# Mutating a nanobody against a DUF1653 protein

The target is a DUF1653 domain-containing protein from the Microgenomates group, possibly just one domain of it. The site combines one face of a helix with neighbouring loops and strands.

Target sequence: MAHISREELLERLQAATAVVTVGKYYKHTKSGGRYKVLGLGIDEKAEKVQVQYQEIDHDPPITWHRHFDGEDGWITPTEIDGKPAPRFTFIGDSV

Starting nanobody (VHH): EVQLVESGGGLVQPGGSLRLSCAASGSIDIILYSAWYRQAPGKGRELVAGIDIYGDTDYADSVKGRFTISRDNAKNTLYLQMNSLRPEDTAVYYCAFFIYSPGLGSHPYYWGQGTLVTVSS

All structures and outcomes here are computed, and no affinity is measured. Numbering runs sequentially along each chain, without an antibody scheme. Each step mutates the working design, meaning the best nanobody so far, and is compared with it.

## Step 1: L32→Q

The binder's L32, in CDR1, rests against target V19 and I75. With glutamine, computed binding drops sharply and no reliable pose emerges. A polar amide probably suits these hydrophobic neighbours poorly, and leucine stays.

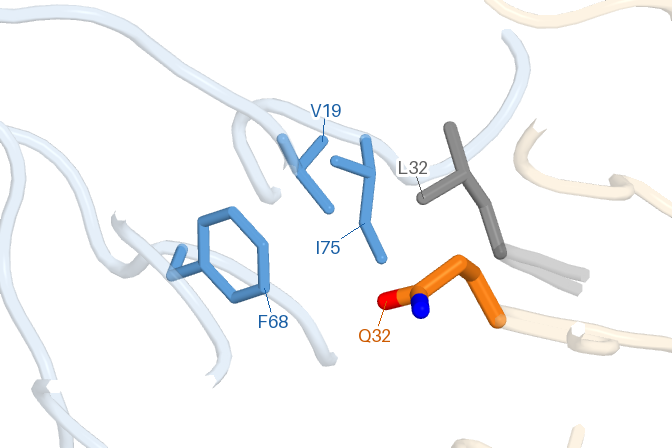
L32→Q near target V19, F68 and I75, with the old side chain gray, the new one orange and target residues blue. Here and below, any dashes link polar atoms that lie close in one sampled model; a bond that most other predictions lack is treated as absent in the text.

## Step 2: L32→Y

The same leucine, between target V19 and I75, now becomes tyrosine. The modelled interaction gets stronger, and Y32 joins the working design.

The ring keeps both partners and may cover them more fully. Elsewhere, the binder gains contacts with target A15, A18 and A85, while binder I53 leaves I75 and binder Y109 leaves P77 and P84.

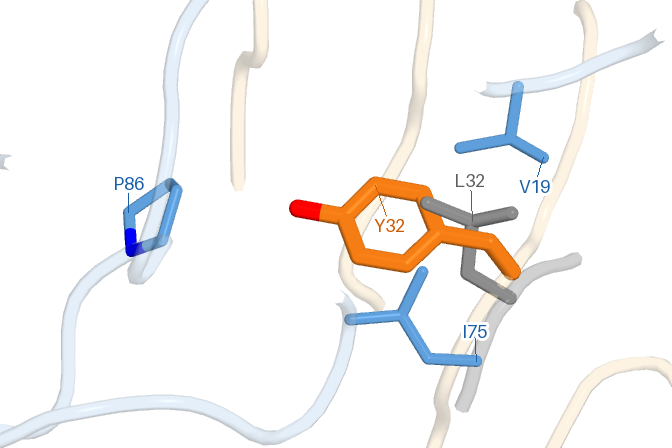
L32→Y beside target V19, I75 and P86.

## Step 3: Y54→L

In CDR2, Y54 hydrogen-bonds to the backbone of target R12 and lies against R12, A15, F68 and D69. The predicted effect of leucine is large and positive, so it is kept.

L54 retains R12 and F68, and binder D52 now reaches target I75. The hydrogen bond is gone, which suggests that a compact hydrophobic fit matters more here.

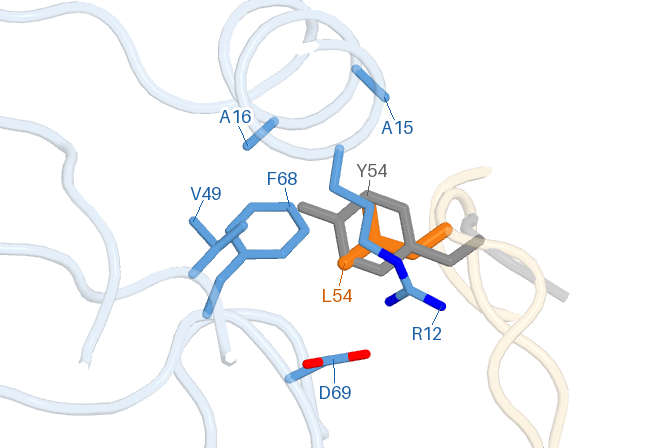
Y54→L among target R12, A15, F68 and D69.

## Step 4: D52→G + L54→I + Y109→R

Binder D52 touches target I75 and D69, despite sharing the latter's charge. Binder L54 contacts R12 and F68, and Y109 in CDR3 contacts P86. Computed binding goes down, and the set is discarded.

The pose shifts. G52 only grazes D69, I54 adds V49 and D69, and R109 finds no stable partner. Binder D56 also loses its salt bridge to target R12, a plausible cost that cannot be traced to one mutation.

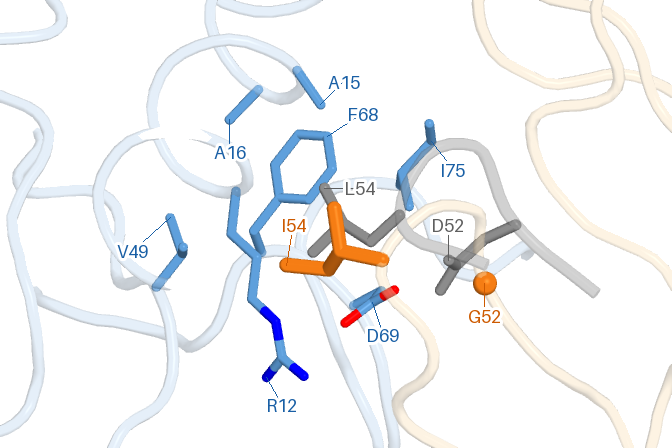
L54→I and D52→G near target R12, V49, F68, D69 and I75.

## Step 5: F98→L + Y109→F

In CDR3, F98 covers target P77, P84, A85 and P86, while Y109 reaches only P86. Together these mutations make the modelled interaction stronger, and both carry forward.

The two positions trade roles: L98 keeps P86, and F109 takes over P77, P84 and A85. The smaller leucine may make room for a nonpolar ring against the prolines, though neither mutation is tested alone.

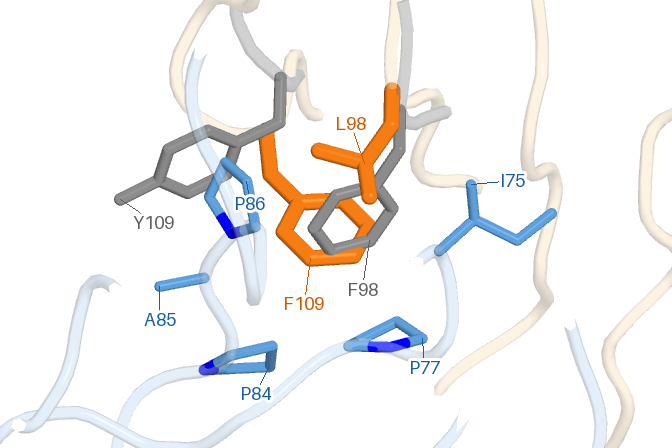
F98→L and Y109→F against target P77, P84, A85 and P86.

## Step 6: D56→N

D56 in CDR2 forms a salt bridge with target R12 but also sits near the negatively charged target D69. The predicted effect is strongly negative, with no dependable pose, so aspartate remains.

Asparagine has nearly the same shape without the charge. The attraction to R12 apparently outweighs any repulsion from D69.

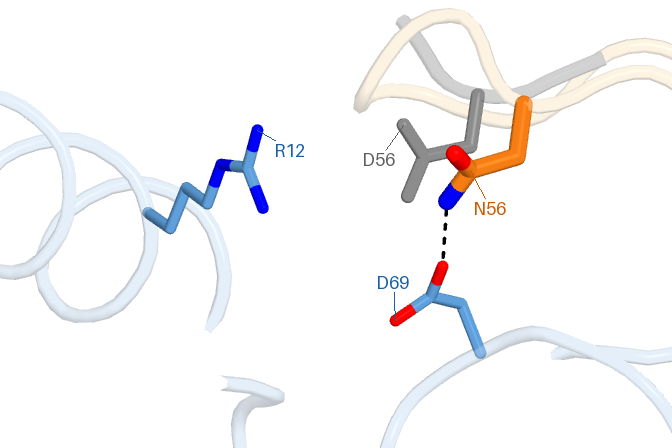
D56→N next to target R12 and D69.

## Step 7: L54→F + S106→T + H107→S

Binder L54 lies against target R12, F68 and D69. In CDR3, S106 touches T89 and H107 just brushes P86. The modelled interaction gets weaker, leaving the working design unchanged.

F54 adds target A15 and V49, but T106 and S107 make only glancing contacts. Binder D52 loses I75, and binder Y100 loses F90. Renewed bulk at 54 would fit step 3 as an explanation, but the CDR3 mutations could equally be responsible.

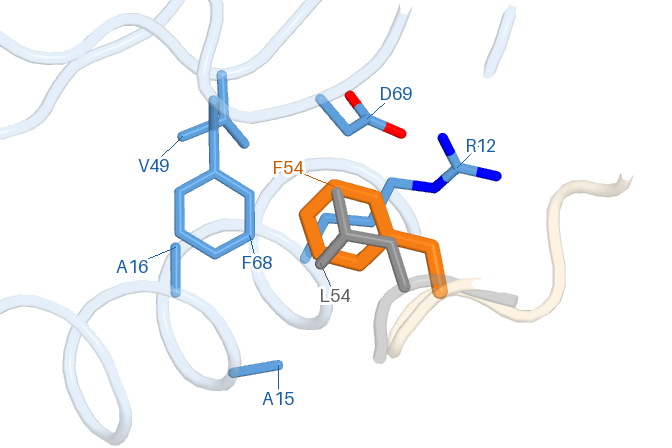
L54→F among target R12, A15, V49, F68 and D69.

## Step 8: Y100→F + G103→A + G105→R

Within CDR3, Y100 contacts target V19 and F90, G103 has no consistent partner, and G105 skims F90. Computed binding goes up, and all three mutations enter the working design.

F100 keeps both hydrophobic partners, and A103 still has none. R105 lies against F90 and hydrogen-bonds to the backbone of target I91. That added reach may help, as may removing a hydroxyl from a nonpolar spot, but the contributions cannot be separated.

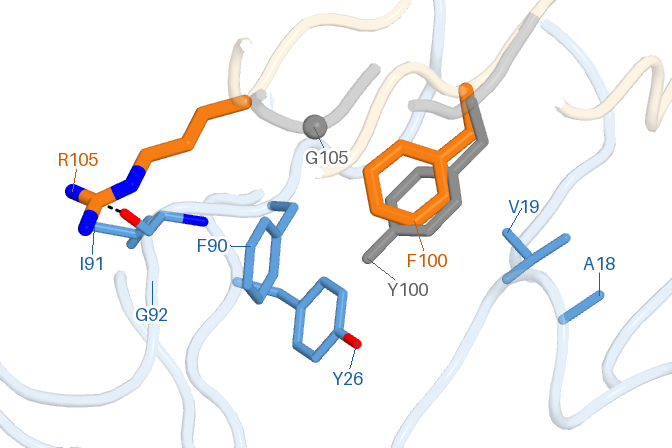
Y100→F and G105→R near target V19, F90 and I91.

## Step 9: I30→F + F100→A + F109→Y

Binder I30 in CDR1 touches target A18, F100 spans V19 and F90, and F109 covers P77, P84 and A85. Computed binding falls steeply, no trustworthy pose is found, and the set is rejected.

Alanine removes a ring linking the target's helix and strand, which is a likely cost. Added bulk at 30 or the hydroxyl at 109 could also contribute.

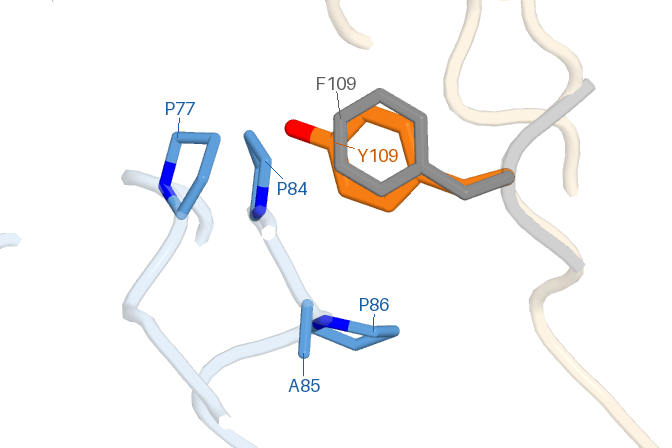
F109→Y beside target P77, P84, A85 and P86.

## Step 10: R105→H

Binder R105 leans on target F90 and hydrogen-bonds to the I91 backbone. With histidine, computed binding is essentially unchanged, and the working design keeps arginine.

H105 preserves the F90 contact without the hydrogen bond, so that bond seems dispensable.

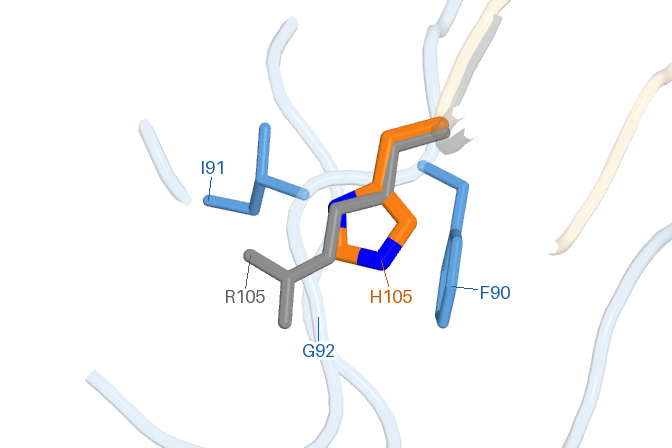
R105→H by target F90, I91 and G92.

## Step 11: Y33→L + I53→T + D56→S

Binder Y33 rests on target P77, I53 rests on F68, and D56 pairs with R12. The modelled interaction becomes far weaker, without a credible pose, and nothing is retained.

Losing the charge at 56 could suffice, given step 6. That leaves the effects of the smaller side chains at 33 and 53 unknown.

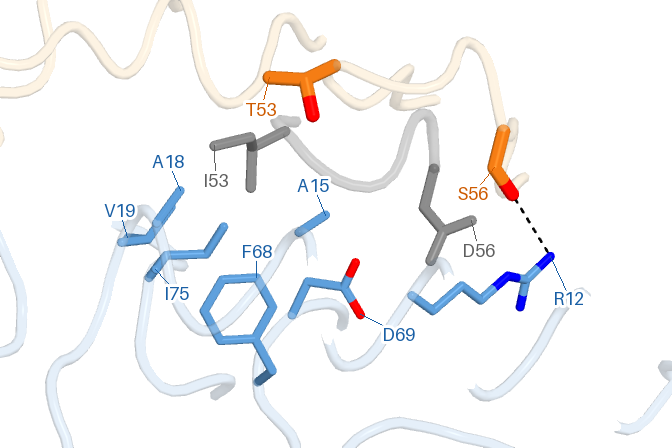
I53→T and D56→S near target R12, F68 and D69.

## Step 12: L98→P

Binder L98 sits against target P86. Proline has a large negative predicted effect, so leucine stays.

P98 makes only faint contact with target P77, while binder F109 picks up P86. Beyond the lost packing, proline lacks a backbone NH and restricts the chain, which may distort the base of CDR3.

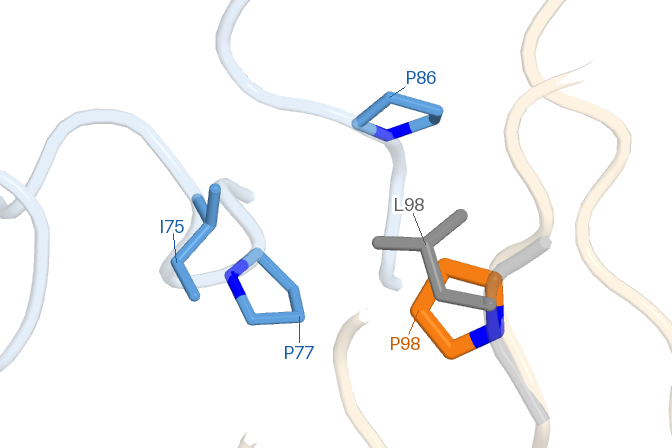
L98→P near target I75, P77 and P86.

## Step 13: F109→L

The ring of binder F109 covers target P77, P84 and A85. Computed binding goes down with leucine, and phenylalanine is retained.

L109 holds only P84. Binder L98 reaches P77, and binder R105 loses its hydrogen bond to I91. A flat ring probably covers this proline-rich patch better than a branched chain.

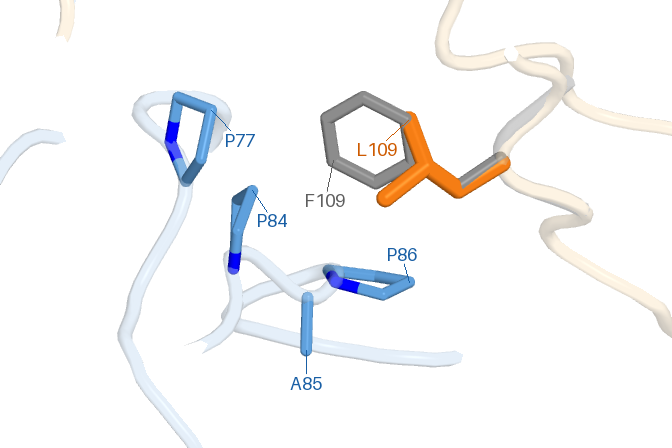
F109→L against target P77, P84, A85 and P86.

## Step 14: D56→N

This mutation returns in a design that now carries the step 8 changes, with binder D56 still bridging to target R12 and touching D69. The predicted effect is again strongly negative, with no settled pose, and D56 stays. The revised CDR3 apparently cannot compensate for the missing charge.

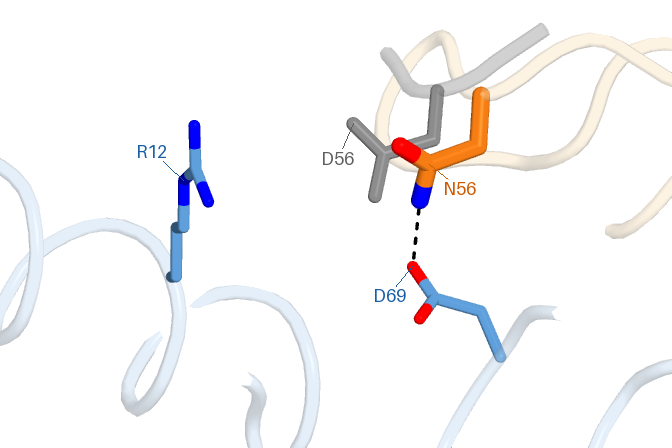
D56→N beside target R12 and D69.

## Step 15: D56→R

Arginine reverses the charge of binder D56, which sits by target R12 and D69. The modelled interaction weakens greatly, no convincing pose appears, and the mutation is dropped.

Arginine could in principle pair with D69, but it gives up the existing salt bridge and probably repels R12.

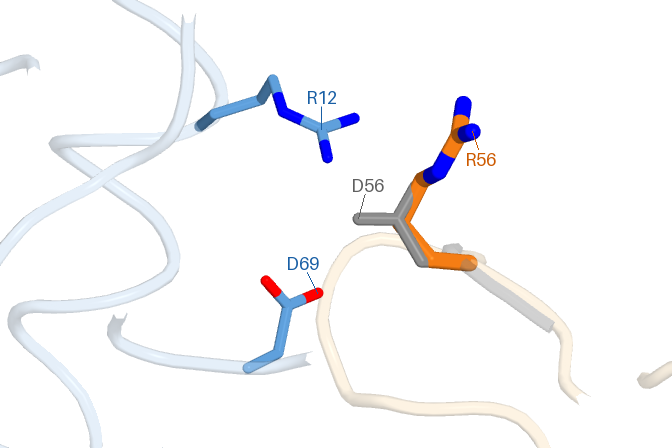
D56→R, laid onto the earlier design's pose, with target R12 and D69.

## Step 16: Y33→D + L54→K

Binder Y33 contacts target P77, and L54 contacts R12 and F68. Computed binding plunges, with no reliable pose, so neither mutation is kept.

Both put charges where uncharged side chains were packing, and lysine would also sit near the positive R12. Either could explain the loss.

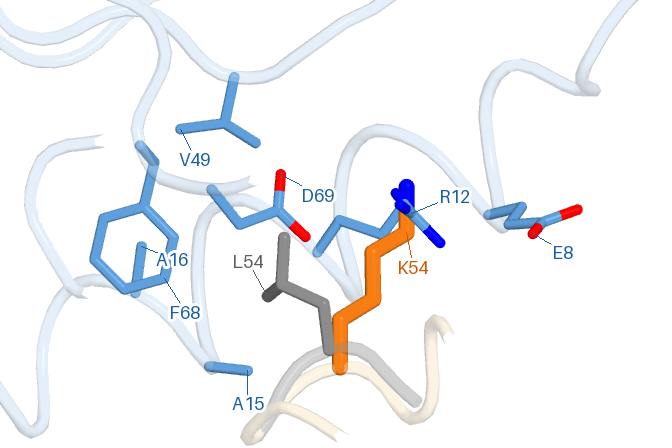
L54→K, laid onto the earlier design's pose, near target R12, F68 and D69.

## What this target wants from a binder

The best design is the one from step 8, carrying L32→Y + Y54→L + F98→L + Y100→F + G103→A + G105→R + Y109→F. Its computed binding is far stronger than the start's, and its interface is predicted with confidence.

Final nanobody: EVQLVESGGGLVQPGGSLRLSCAASGSIDIIYYSAWYRQAPGKGRELVAGIDILGDTDYADSVKGRFTISRDNAKNTLYLQMNSLRPEDTAVYYCAFLIFSPALRSHPFYWGQGTLVTVSS

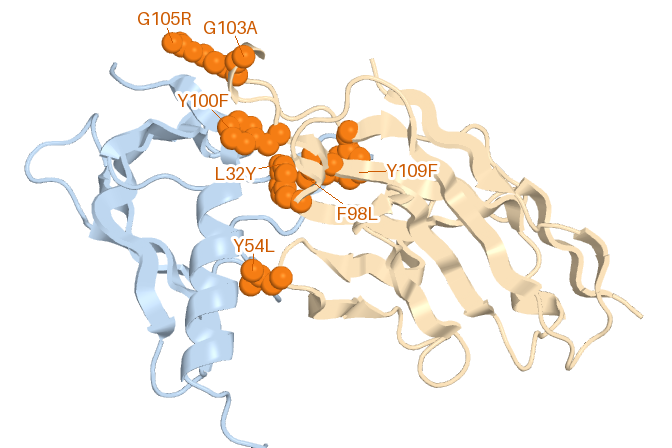
The final complex, with the target pale blue, the binder pale orange and side chains that differ from the start as orange spheres.

The predictions favor broad hydrophobic packing plus one well-placed negative charge. That charge is binder D56 opposite target R12, and every variant replacing it fares much worse. Nearby, leucine is preferred to tyrosine at binder position 54, against target R12 and F68.

Aromatic rings suit binder position 32 on target V19 and I75, and position 109 on P77, P84 and A85. Binder F100 spans V19 and F90, though its contribution is never isolated. Binder L98 covers P86, and position 105 accepts arginine or histidine against F90.

The predictions argue against neutralizing or reversing the charge at binder position 56, and against glutamine at 32, proline at 98 or leucine at 109. Charges at 33 and 54 also look unfavorable, although they are only tested together.